The target is the beta-barrel domain-containing protein annotated as "Retrovirus-related Pol polyprotein from transposon TNT 1-94-like".

Target sequence: MSDITSWVMDTGCGSHICTSMQNLHECRQLTEGEIQLKVGNGALVYALAVGTYSLSLPSGLILHLNNCLFVPSMSRNIISVSCLDKAEFSFIVKDKTLSVFRNDIFYASAKMTNGLYVLDMDTTIYNVDVKRNKPNSLNLAY

Starting nanobody, numbered sequentially along the chain: QVQLVESGGGLVQAGGSLRLSCAASGSISSNSVWGWYRQAPGKQRELVAAIRGSRLTYYADSVKGRFTLSRDNAKNTVYLQMNSLKPEDTAVYYCNVLARQNYWGQGTQVTVSS

A model of the two together, with the target as the first chain:
Amino acid sequence: MSDITSWVMDTGCGSHICTSMQNLHECRQLTEGEIQLKVGNGALVYALAVGTYSLSLPSGLILHLNNCLFVPSMSRNIISVSCLDKAEFSFIVKDKTLSVFRNDIFYASAKMTNGLYVLDMDTTIYNVDVKRNKPNSLNLAY
Amino acid sequence: QVQLVESGGGLVQAGGSLRLSCAASGSISSNSVWGWYRQAPGKQRELVAAIRGSRLTYYADSVKGRFTLSRDNAKNTVYLQMNSLKPEDTAVYYCNVLARQNYWGQGTQVTVSS
Repeated sequence: MSDITSWVMDTGCGSHICTSMQNLHECRQLTEGEIQLKVGNGALVYALAVGTYSLSLPSGLILHLNNCLFVPSMSRNIISVSCLDKAEFSFIVKDKTLSVFRNDIFYASAKMTNGLYVLDMDTTIYNVDVKRNKPNSLNLAY
Repeated sequence: QVQLVESGGGLVQAGGSLRLSCAASGSISSNSVWGWYRQAPGKQRELVAAIRGSRLTYYADSVKGRFTLSRDNAKNTVYLQMNSLKPEDTAVYYCNVLARQNYWGQGTQVTVSS
């Protein structure tokens, strides 16, 4: 199923990948290793650009995906778990839900849907006291 | 600073053709990515076509075979040739250049009557 607006948390991809460039900023020249990607079935896809993707989360925080590849031919957007791990994010996987934290602050959760952890962008399921989440003018991700 | 000016939009009957142009003021790197997005009322803006440099192109499935994106480096301009237009192609079309910054045009209306 193709859903170009959804984000999948992926442990098998070494790069963040976006399918749209409108939230992509601070773009730089692609390196040789970034131009052509081999995806899970062995097919080759092409990155057109690389930069920082700013993703607004239902928690009120902004997740900045550094070195995010723009690959418009992909069927979905990918958040690389290994890239976030290197940026000192932590994860709890429990009850078919993957939850993302940094410095003990909750950022987002992803529910298992058809075998994939799809980032939940629905603010109504974050039955979270917004008053407890301080406004975050300095949220940064890597 | 880059400014983008779209032109070529208008009203056309289904099955007809239009050619959109997007001209940039100032120098644009040959490695920049030019794209066309469209936004219909009540819908999210969607990527229609993109080109990096002069050769690598992308087309959305909904427009493949009907739309052709080309770049004229000497004129600092990209063109979107839209053939076999359908009412579903009705939208505001935006030119975009992705370089160090993300530049957008003002948009040009394309209306396809049935």

All structures and binding outcomes described here were predicted by a model rather than measured.

## Candidate 1: V33I+R100Y

With V33I+R100Y, the nanobody was predicted to bind about as strongly as the parent sequence, meaning the best design so far. Isoleucine kept valine's packing against target M21 and L48 and also reached Q29 and F70. In CDR3, Y100 retained a backbone hydrogen bond to target E26, packed against that residue and bonded to the C27 backbone. These added contacts brought no clear benefit, so the starting design remained the parent.

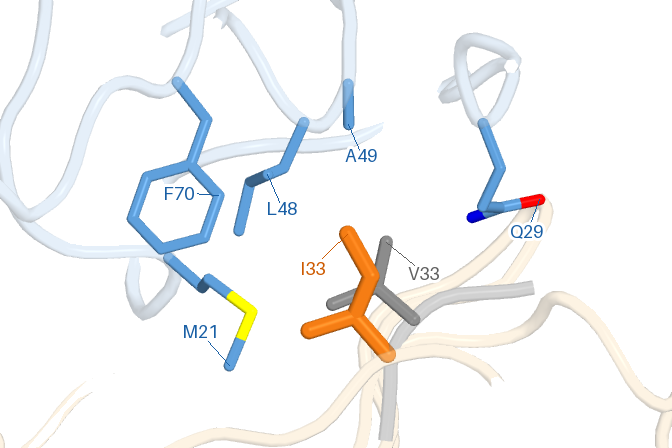
V33I beside target M21, Q29, L48 and F70, with the old side chain in gray, the new one in orange and target residues in blue. In every panel, a dashed line is a polar contact in that particular model; the description keeps to bonds found in a majority of the models.

## Candidate 2: G35N+R100P

The G35N+R100P variant was expected to lose affinity and was dropped. In the parent, G35 had grazed target M21 and R100 had shared a backbone hydrogen bond with target E26. The variant could not be placed reliably, so its contacts were unknown. Proline lacks a backbone NH and asparagine needs more room than glycine, so either could have interfered.

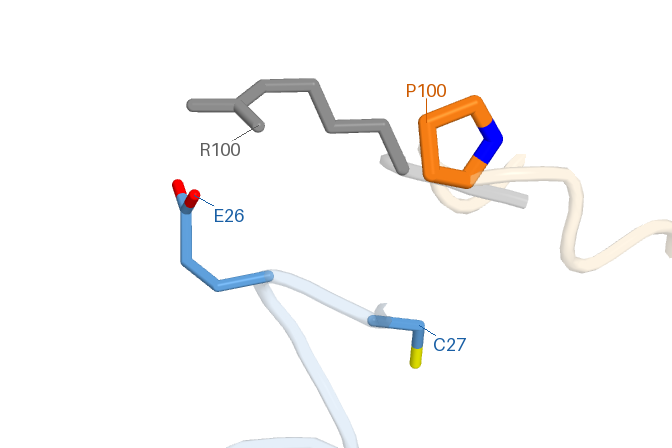
R100P, overlaid on the parent's pose, near target E26 and C27.

## Candidate 3: A99G

Modelled engagement of the target by the A99G variant was essentially unchanged. Alanine had only brushed target C27, whereas glycine formed a backbone hydrogen bond with it. The cost of ordering a more flexible loop may have offset that bond. The parent sequence stayed as it was.

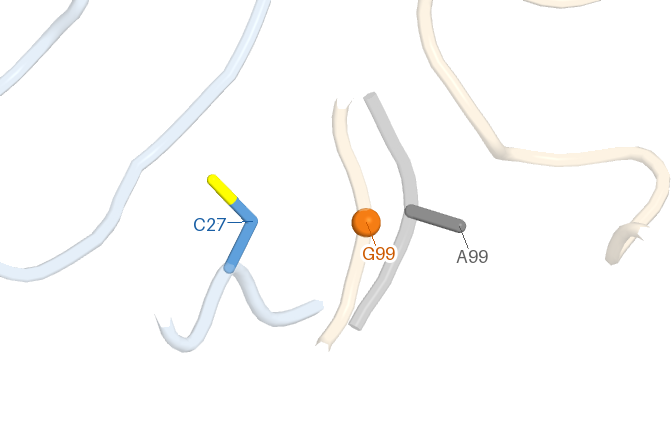
A99G next to target C27.

## Candidate 4: A50T+R52G

The predicted effect of A50T+R52G was to reduce binding, and neither replacement was kept. In CDR2, R52 had rested against target L30 and L48, while A50 had hardly reached L48. No dependable pose emerged for the variant. Removing the long arginine side chain was a plausible cause, though the polar threonine may have contributed.

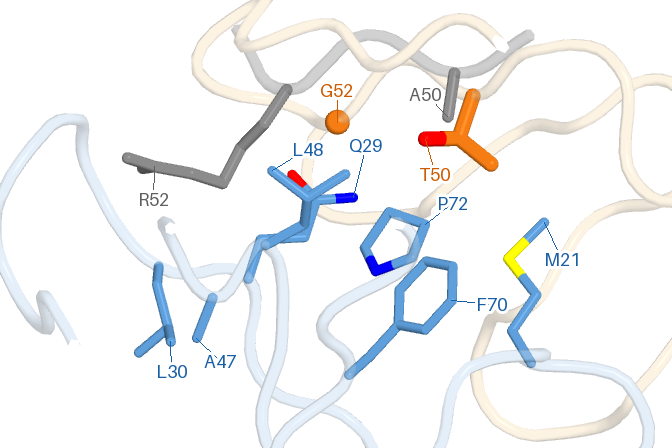
A50T+R52G among target L30, L48, F70 and P72.

## Candidate 5: A50L+Y58W

The binder carrying A50L+Y58W was predicted to bind far more strongly than the parent sequence. Where alanine had scarcely met the target, leucine packed against its L48, F70 and P72, a nonpolar patch suited to a larger aliphatic side chain. W58 lay against target P72 and S73 as tyrosine had, but lost the hydrogen bond to the P72 backbone.

The pose also shifted. Binder N31 gained a backbone hydrogen bond to target Q29 and binder R52 bonded to the backbone of target L30, while binder V33 lost its packing against target M21 and L48. Filling the nonpolar patch was a likely source of the gain, although the replacements were not tested separately. This candidate became the parent sequence.

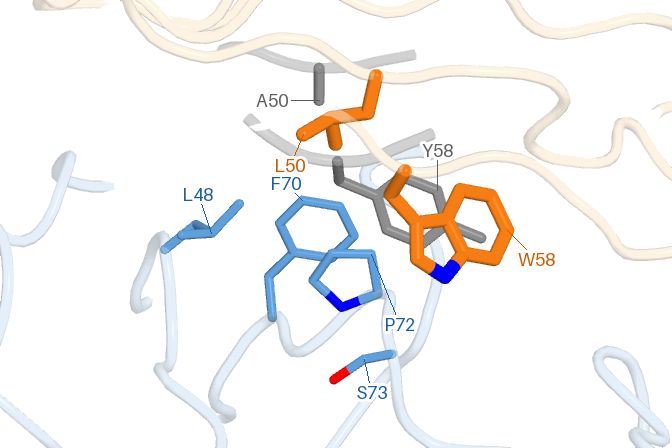
A50L+Y58W with target L48, F70, P72 and S73.

## Candidate 6: N31Q+L98W

The N31Q+L98W variant suffered a large loss of computed affinity and was set aside. N31 had supplied a backbone hydrogen bond to target Q29, and L98 had nestled among target M21, Q29 and A49. Tryptophan may have been too bulky for that space, but without a trustworthy pose the contacts could not assign the loss to either replacement.

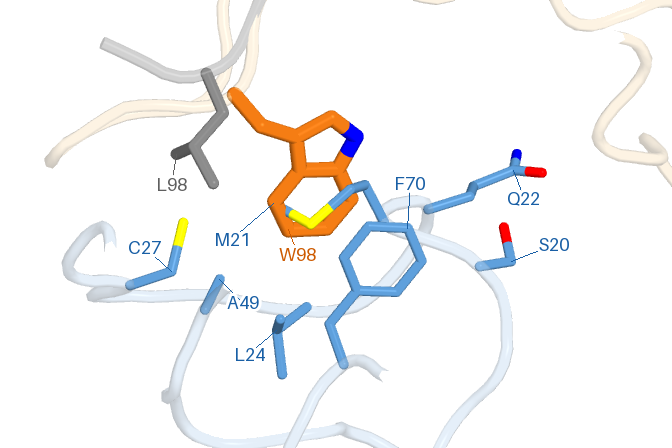
L98W, overlaid on the parent's pose, near target M21, L24, C27 and A49.

## Candidate 7: S32Q+L98G

With S32Q+L98G, predicted engagement waned sharply, and the parent was retained. No convincing complex formed in the model. Glycine removed the side chain that had packed against target M21, Q29 and A49, while glutamine added bulk where S32 had skimmed target Q29. Together with the previous candidate, this suggested that leucine's size suited position 98, although both also altered CDR1.

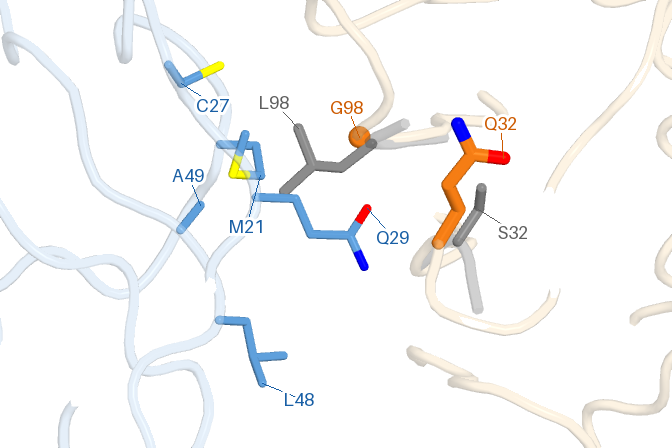
S32Q+L98G, overlaid on the parent's pose, near target M21, C27, Q29 and A49.

## Candidate 8: L50P

What L50P did to modelled binding was weaken it. Proline still touched target P72 but gave up leucine's contacts with L48 and F70, and binder L47 now met F70 instead. The compact ring probably covered too little of the nonpolar patch, and it may also have strained the backbone. Leucine stayed.

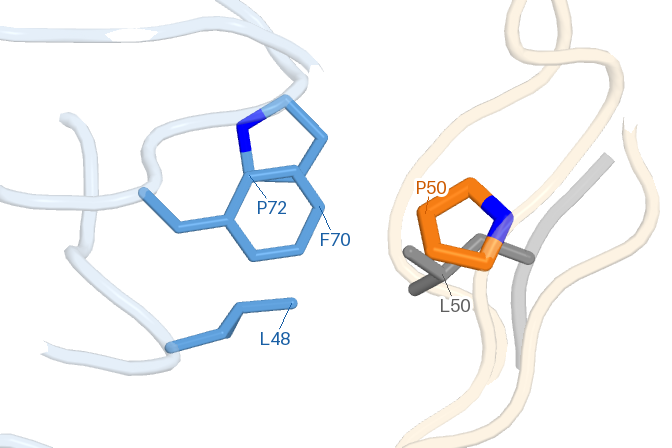
L50P facing target L48, F70 and P72.

## Candidate 9: N31Y

Tested alone, N31Y gave a binder predicted to bind far more weakly than the parent sequence, so asparagine was kept. N31 had made a backbone hydrogen bond to target Q29, and the variant had no reliable pose to compare. A large aromatic ring might have disturbed the shape of CDR1, but the contacts did not establish this.

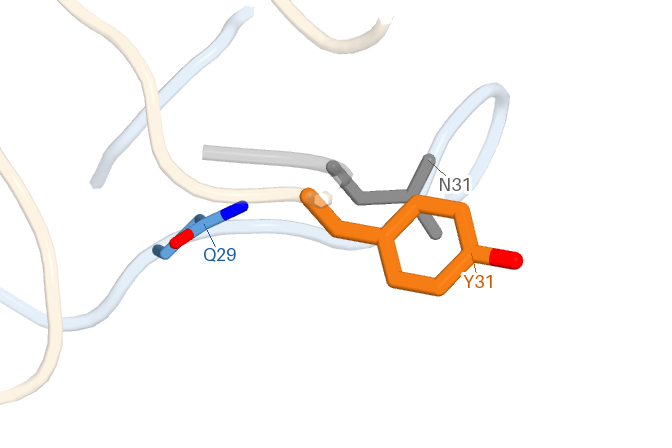
N31Y beside target Q29.

## Candidate 10: S32A+V33A

The S32A+V33A variant was expected to lose much of its affinity and was discarded, its position on the target left uncertain. In the parent, both residues had only brushed target Q29, with V33 also grazing L48. Such light contacts did not explain so large a loss, which hinted at a role in shaping the binder's own loop.

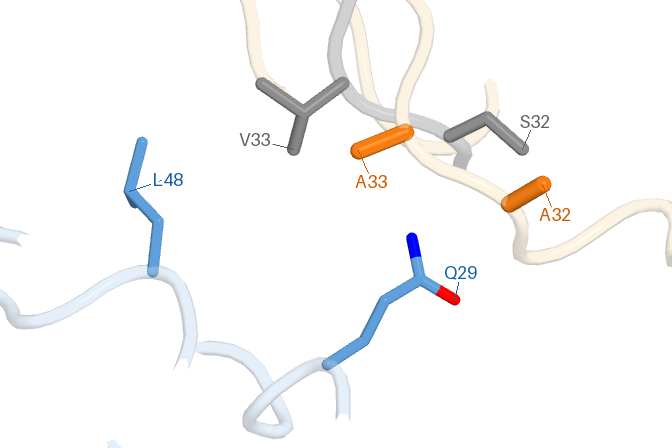
S32A+V33A near target Q29 and L48.

## Candidate 11: S32T

Computed engagement by the S32T variant fell steeply, and serine remained. Threonine adds just a methyl group, yet it made no consistent target contact where serine had lightly touched Q29. Elsewhere, binder L50 lost target L48 and binder L98 lost target A49. Branching close to the backbone may have altered CDR1 enough to change how the nanobody sat.

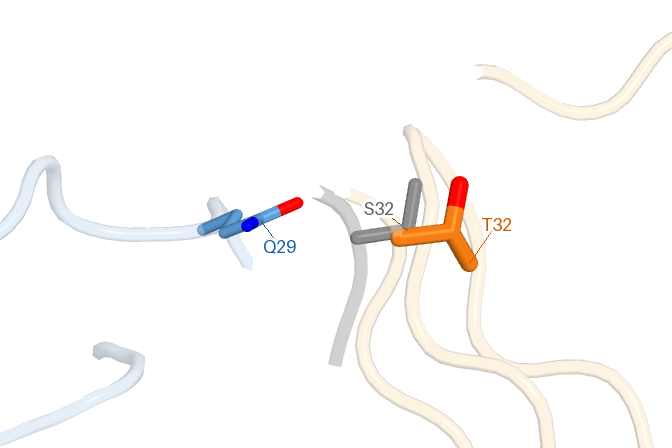
S32T next to target Q29.

## Candidate 12: N102M

The effect of N102M was a reduction in predicted binding, so it was not carried forward. Methionine preserved this CDR3 position's packing against target M21 and C27, but its side chain could not reproduce asparagine's hydrogen bond to the M21 backbone. Other contacts changed too, including the loss of binder W104's packing against M21. The site appeared to favor a polar group alongside the packing.

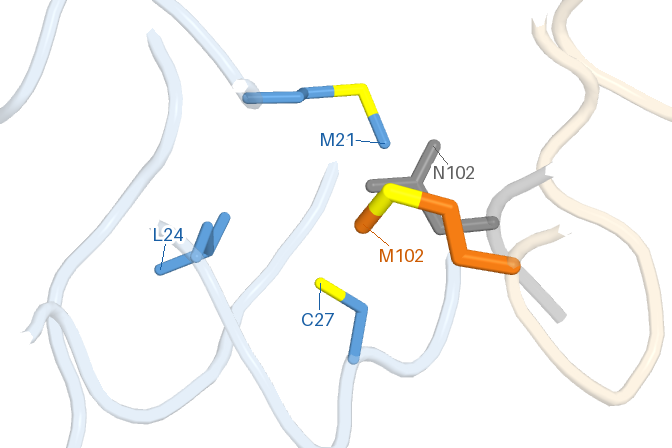
N102M with target M21, L24 and C27.

## Candidate 13: W58Y+N102Q

The W58Y+N102Q binder was predicted to bind more strongly than the parent sequence. Returning to tyrosine restored the hydrogen bond to the backbone of target P72 while keeping the ring against P72 and S73. Glutamine maintained the packing against target M21 and C27, and its longer side chain bonded to the backbone of L24 in place of M21.

Both replacements offered a polar group to the target's main chain, and either could have driven the gain. Binder Y37 and L56 also picked up packing against target M21 and L48, respectively, although binder N31 lost its bond to target Q29. This became the parent sequence, now differing from the start by A50L+N102Q.

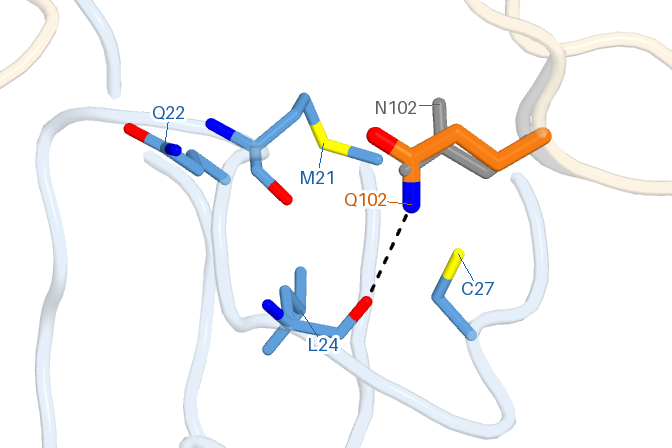
N102Q among target M21, Q22, L24 and C27.

## Candidate 14: L50I

The L50I variant gained affinity in the prediction. Isoleucine kept leucine's contacts with target F70 and P72 but no longer packed against L48, so the contacts alone did not explain the improvement. The two side chains are the same size, and isoleucine's branching may have better suited the patch or the binder's own strand. I50 joined Q102 in the new parent sequence.

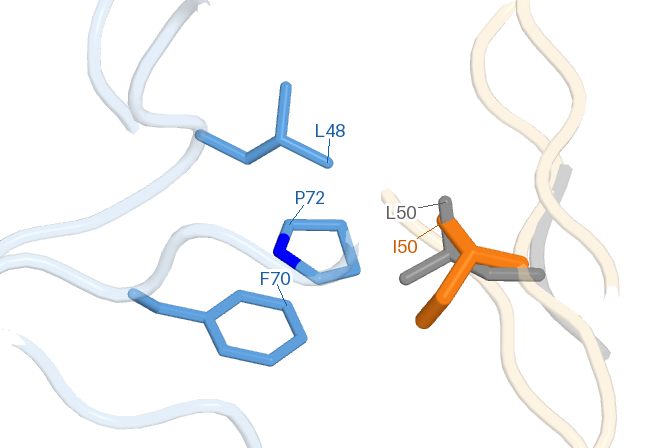
L50I facing target L48, F70 and P72.

## Candidate 15: I50A+R55T

Predicted engagement dropped sharply with I50A+R55T, and the parent stood. Alanine surrendered the packing against target F70 and P72 and merely grazed L48. Binder R52 also lost its hydrogen bond to target Q29. Position 55 had no stable target contact as either arginine or threonine, making the smaller side chain at 50 the likelier cause.

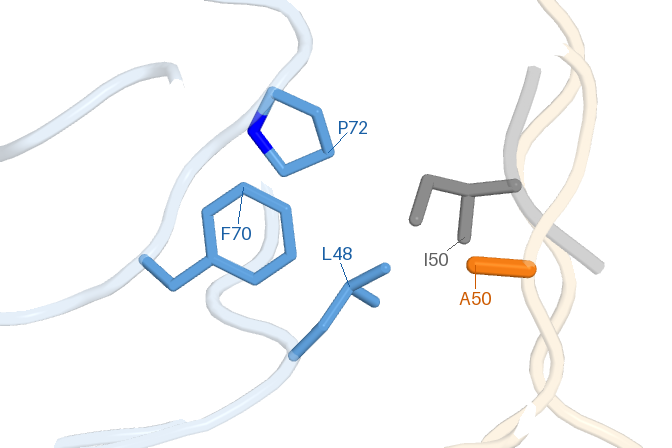
I50A with target L48, F70 and P72.

## Candidate 16: R52K+Q102K

What R52K+Q102K did to computed binding was reduce it greatly, and neither lysine was adopted. K52 still bonded to the backbone of target L30 but lacked arginine's hydrogen bond to Q29 and its packing against T31. K102 bonded to the backbones of target M21 and L24 and kept glutamine's packing.

Arginine's broad guanidinium group can bridge partners that lysine's single amine may miss, which could explain the loss. A new charge beside target M21 may also have been costly, despite the hydrogen bonds it made.

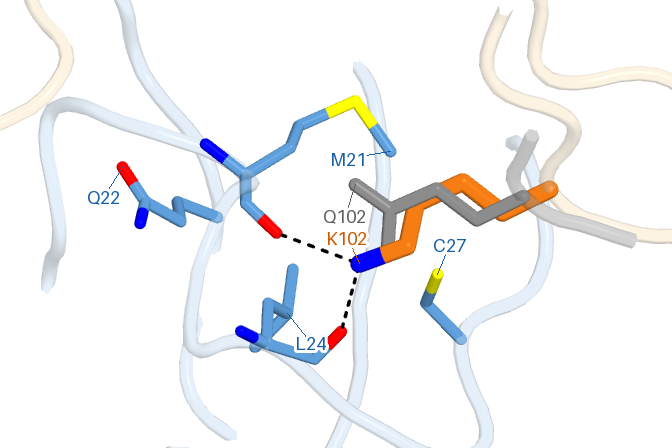
Q102K among target M21, Q22, L24 and C27.

## Candidate 17: I50A+Y58F

With I50A+Y58F, the binder was expected to bind far more weakly than the parent sequence, which was kept. Alanine again fell short of target F70 and P72. Phenylalanine stayed against target P72 and S73 but had no hydroxyl for the backbone hydrogen bond. The large loss shared with candidate 15 pointed toward I50A, leaving the hydroxyl's own value unresolved.

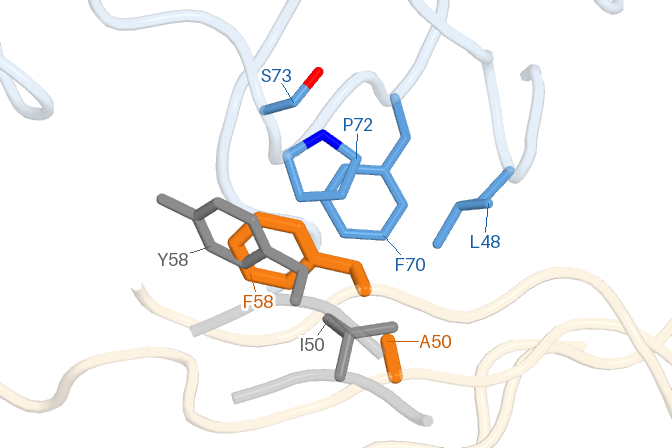
I50A+Y58F beside target L48, F70, P72 and S73.

## Candidate 18: S32Y+R52L

The S32Y+R52L variant lost a great deal of predicted affinity and was not taken up. Tyrosine, like serine, only skimmed target Q29. Leucine at 52 gave up arginine's hydrogen bonds to target Q29 and the L30 backbone, along with its packing against T31. A nonpolar side chain seemed poorly matched to these polar partners, but position 32 had already proved sensitive, so both replacements may have mattered.

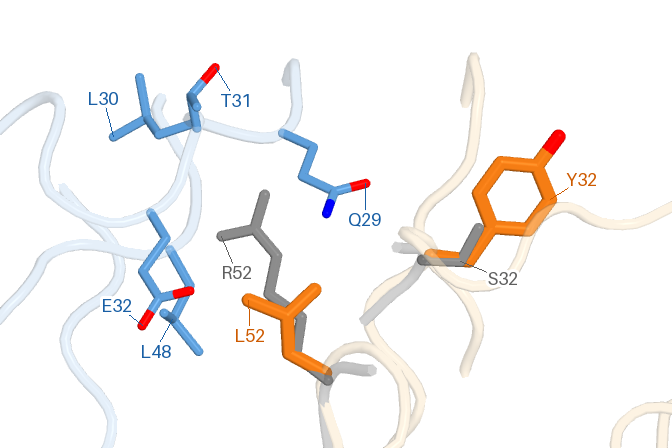
S32Y+R52L near target Q29, L30, T31 and L48.

## What this target wants

The best design overall was candidate 14, which differed from the start by A50I+N102Q and was predicted to bind far better.

Its sequence: QVQLVESGGGLVQAGGSLRLSCAASGSISSNSVWGWYRQAPGKQRELVAIIRGSRLTYYADSVKGRFTLSRDNAKNTVYLQMNSLKPEDTAVYYCNVLARQQYWGQGTQVTVSS

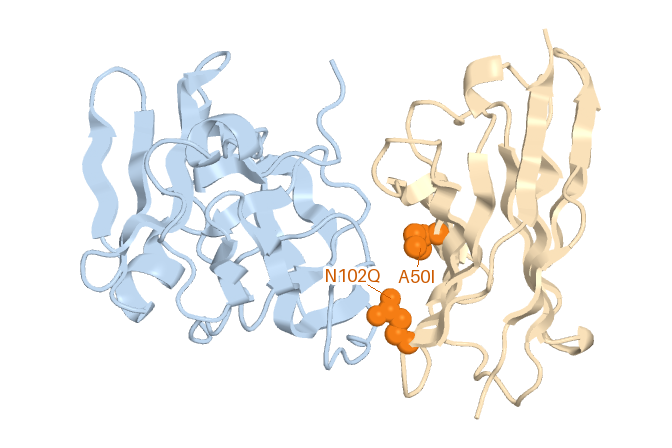
The whole final complex, with the target in pale blue, the binder in pale orange and side chains that differ from the start as orange spheres.

The predictions favored a branched hydrophobic side chain at binder position 50, against target F70 and P72. Isoleucine did better than leucine, proline did worse, and candidates that returned to alanine fared poorly. Nearby, the best design had tyrosine at 58, packing against target P72 and S73 and bonding to the P72 backbone, although no candidate changed that position alone.

Polar contacts complemented this packing. The favored residue at binder position 52 was arginine, reaching target Q29, L30 and T31. At 102 it was a neutral amide that could bond to the target backbone while lying against M21 and C27. Binder Y37, L98 and W104 also surrounded target M21, giving it aromatic and aliphatic neighbors.

The predictions argued against methionine at 102 and against disturbing binder N31 and S32, where single replacements were very costly despite little direct contact. They also disfavored glycine, lysine or leucine at 52, glycine or tryptophan at 98, and lysine at 102, though that evidence came only from paired replacements.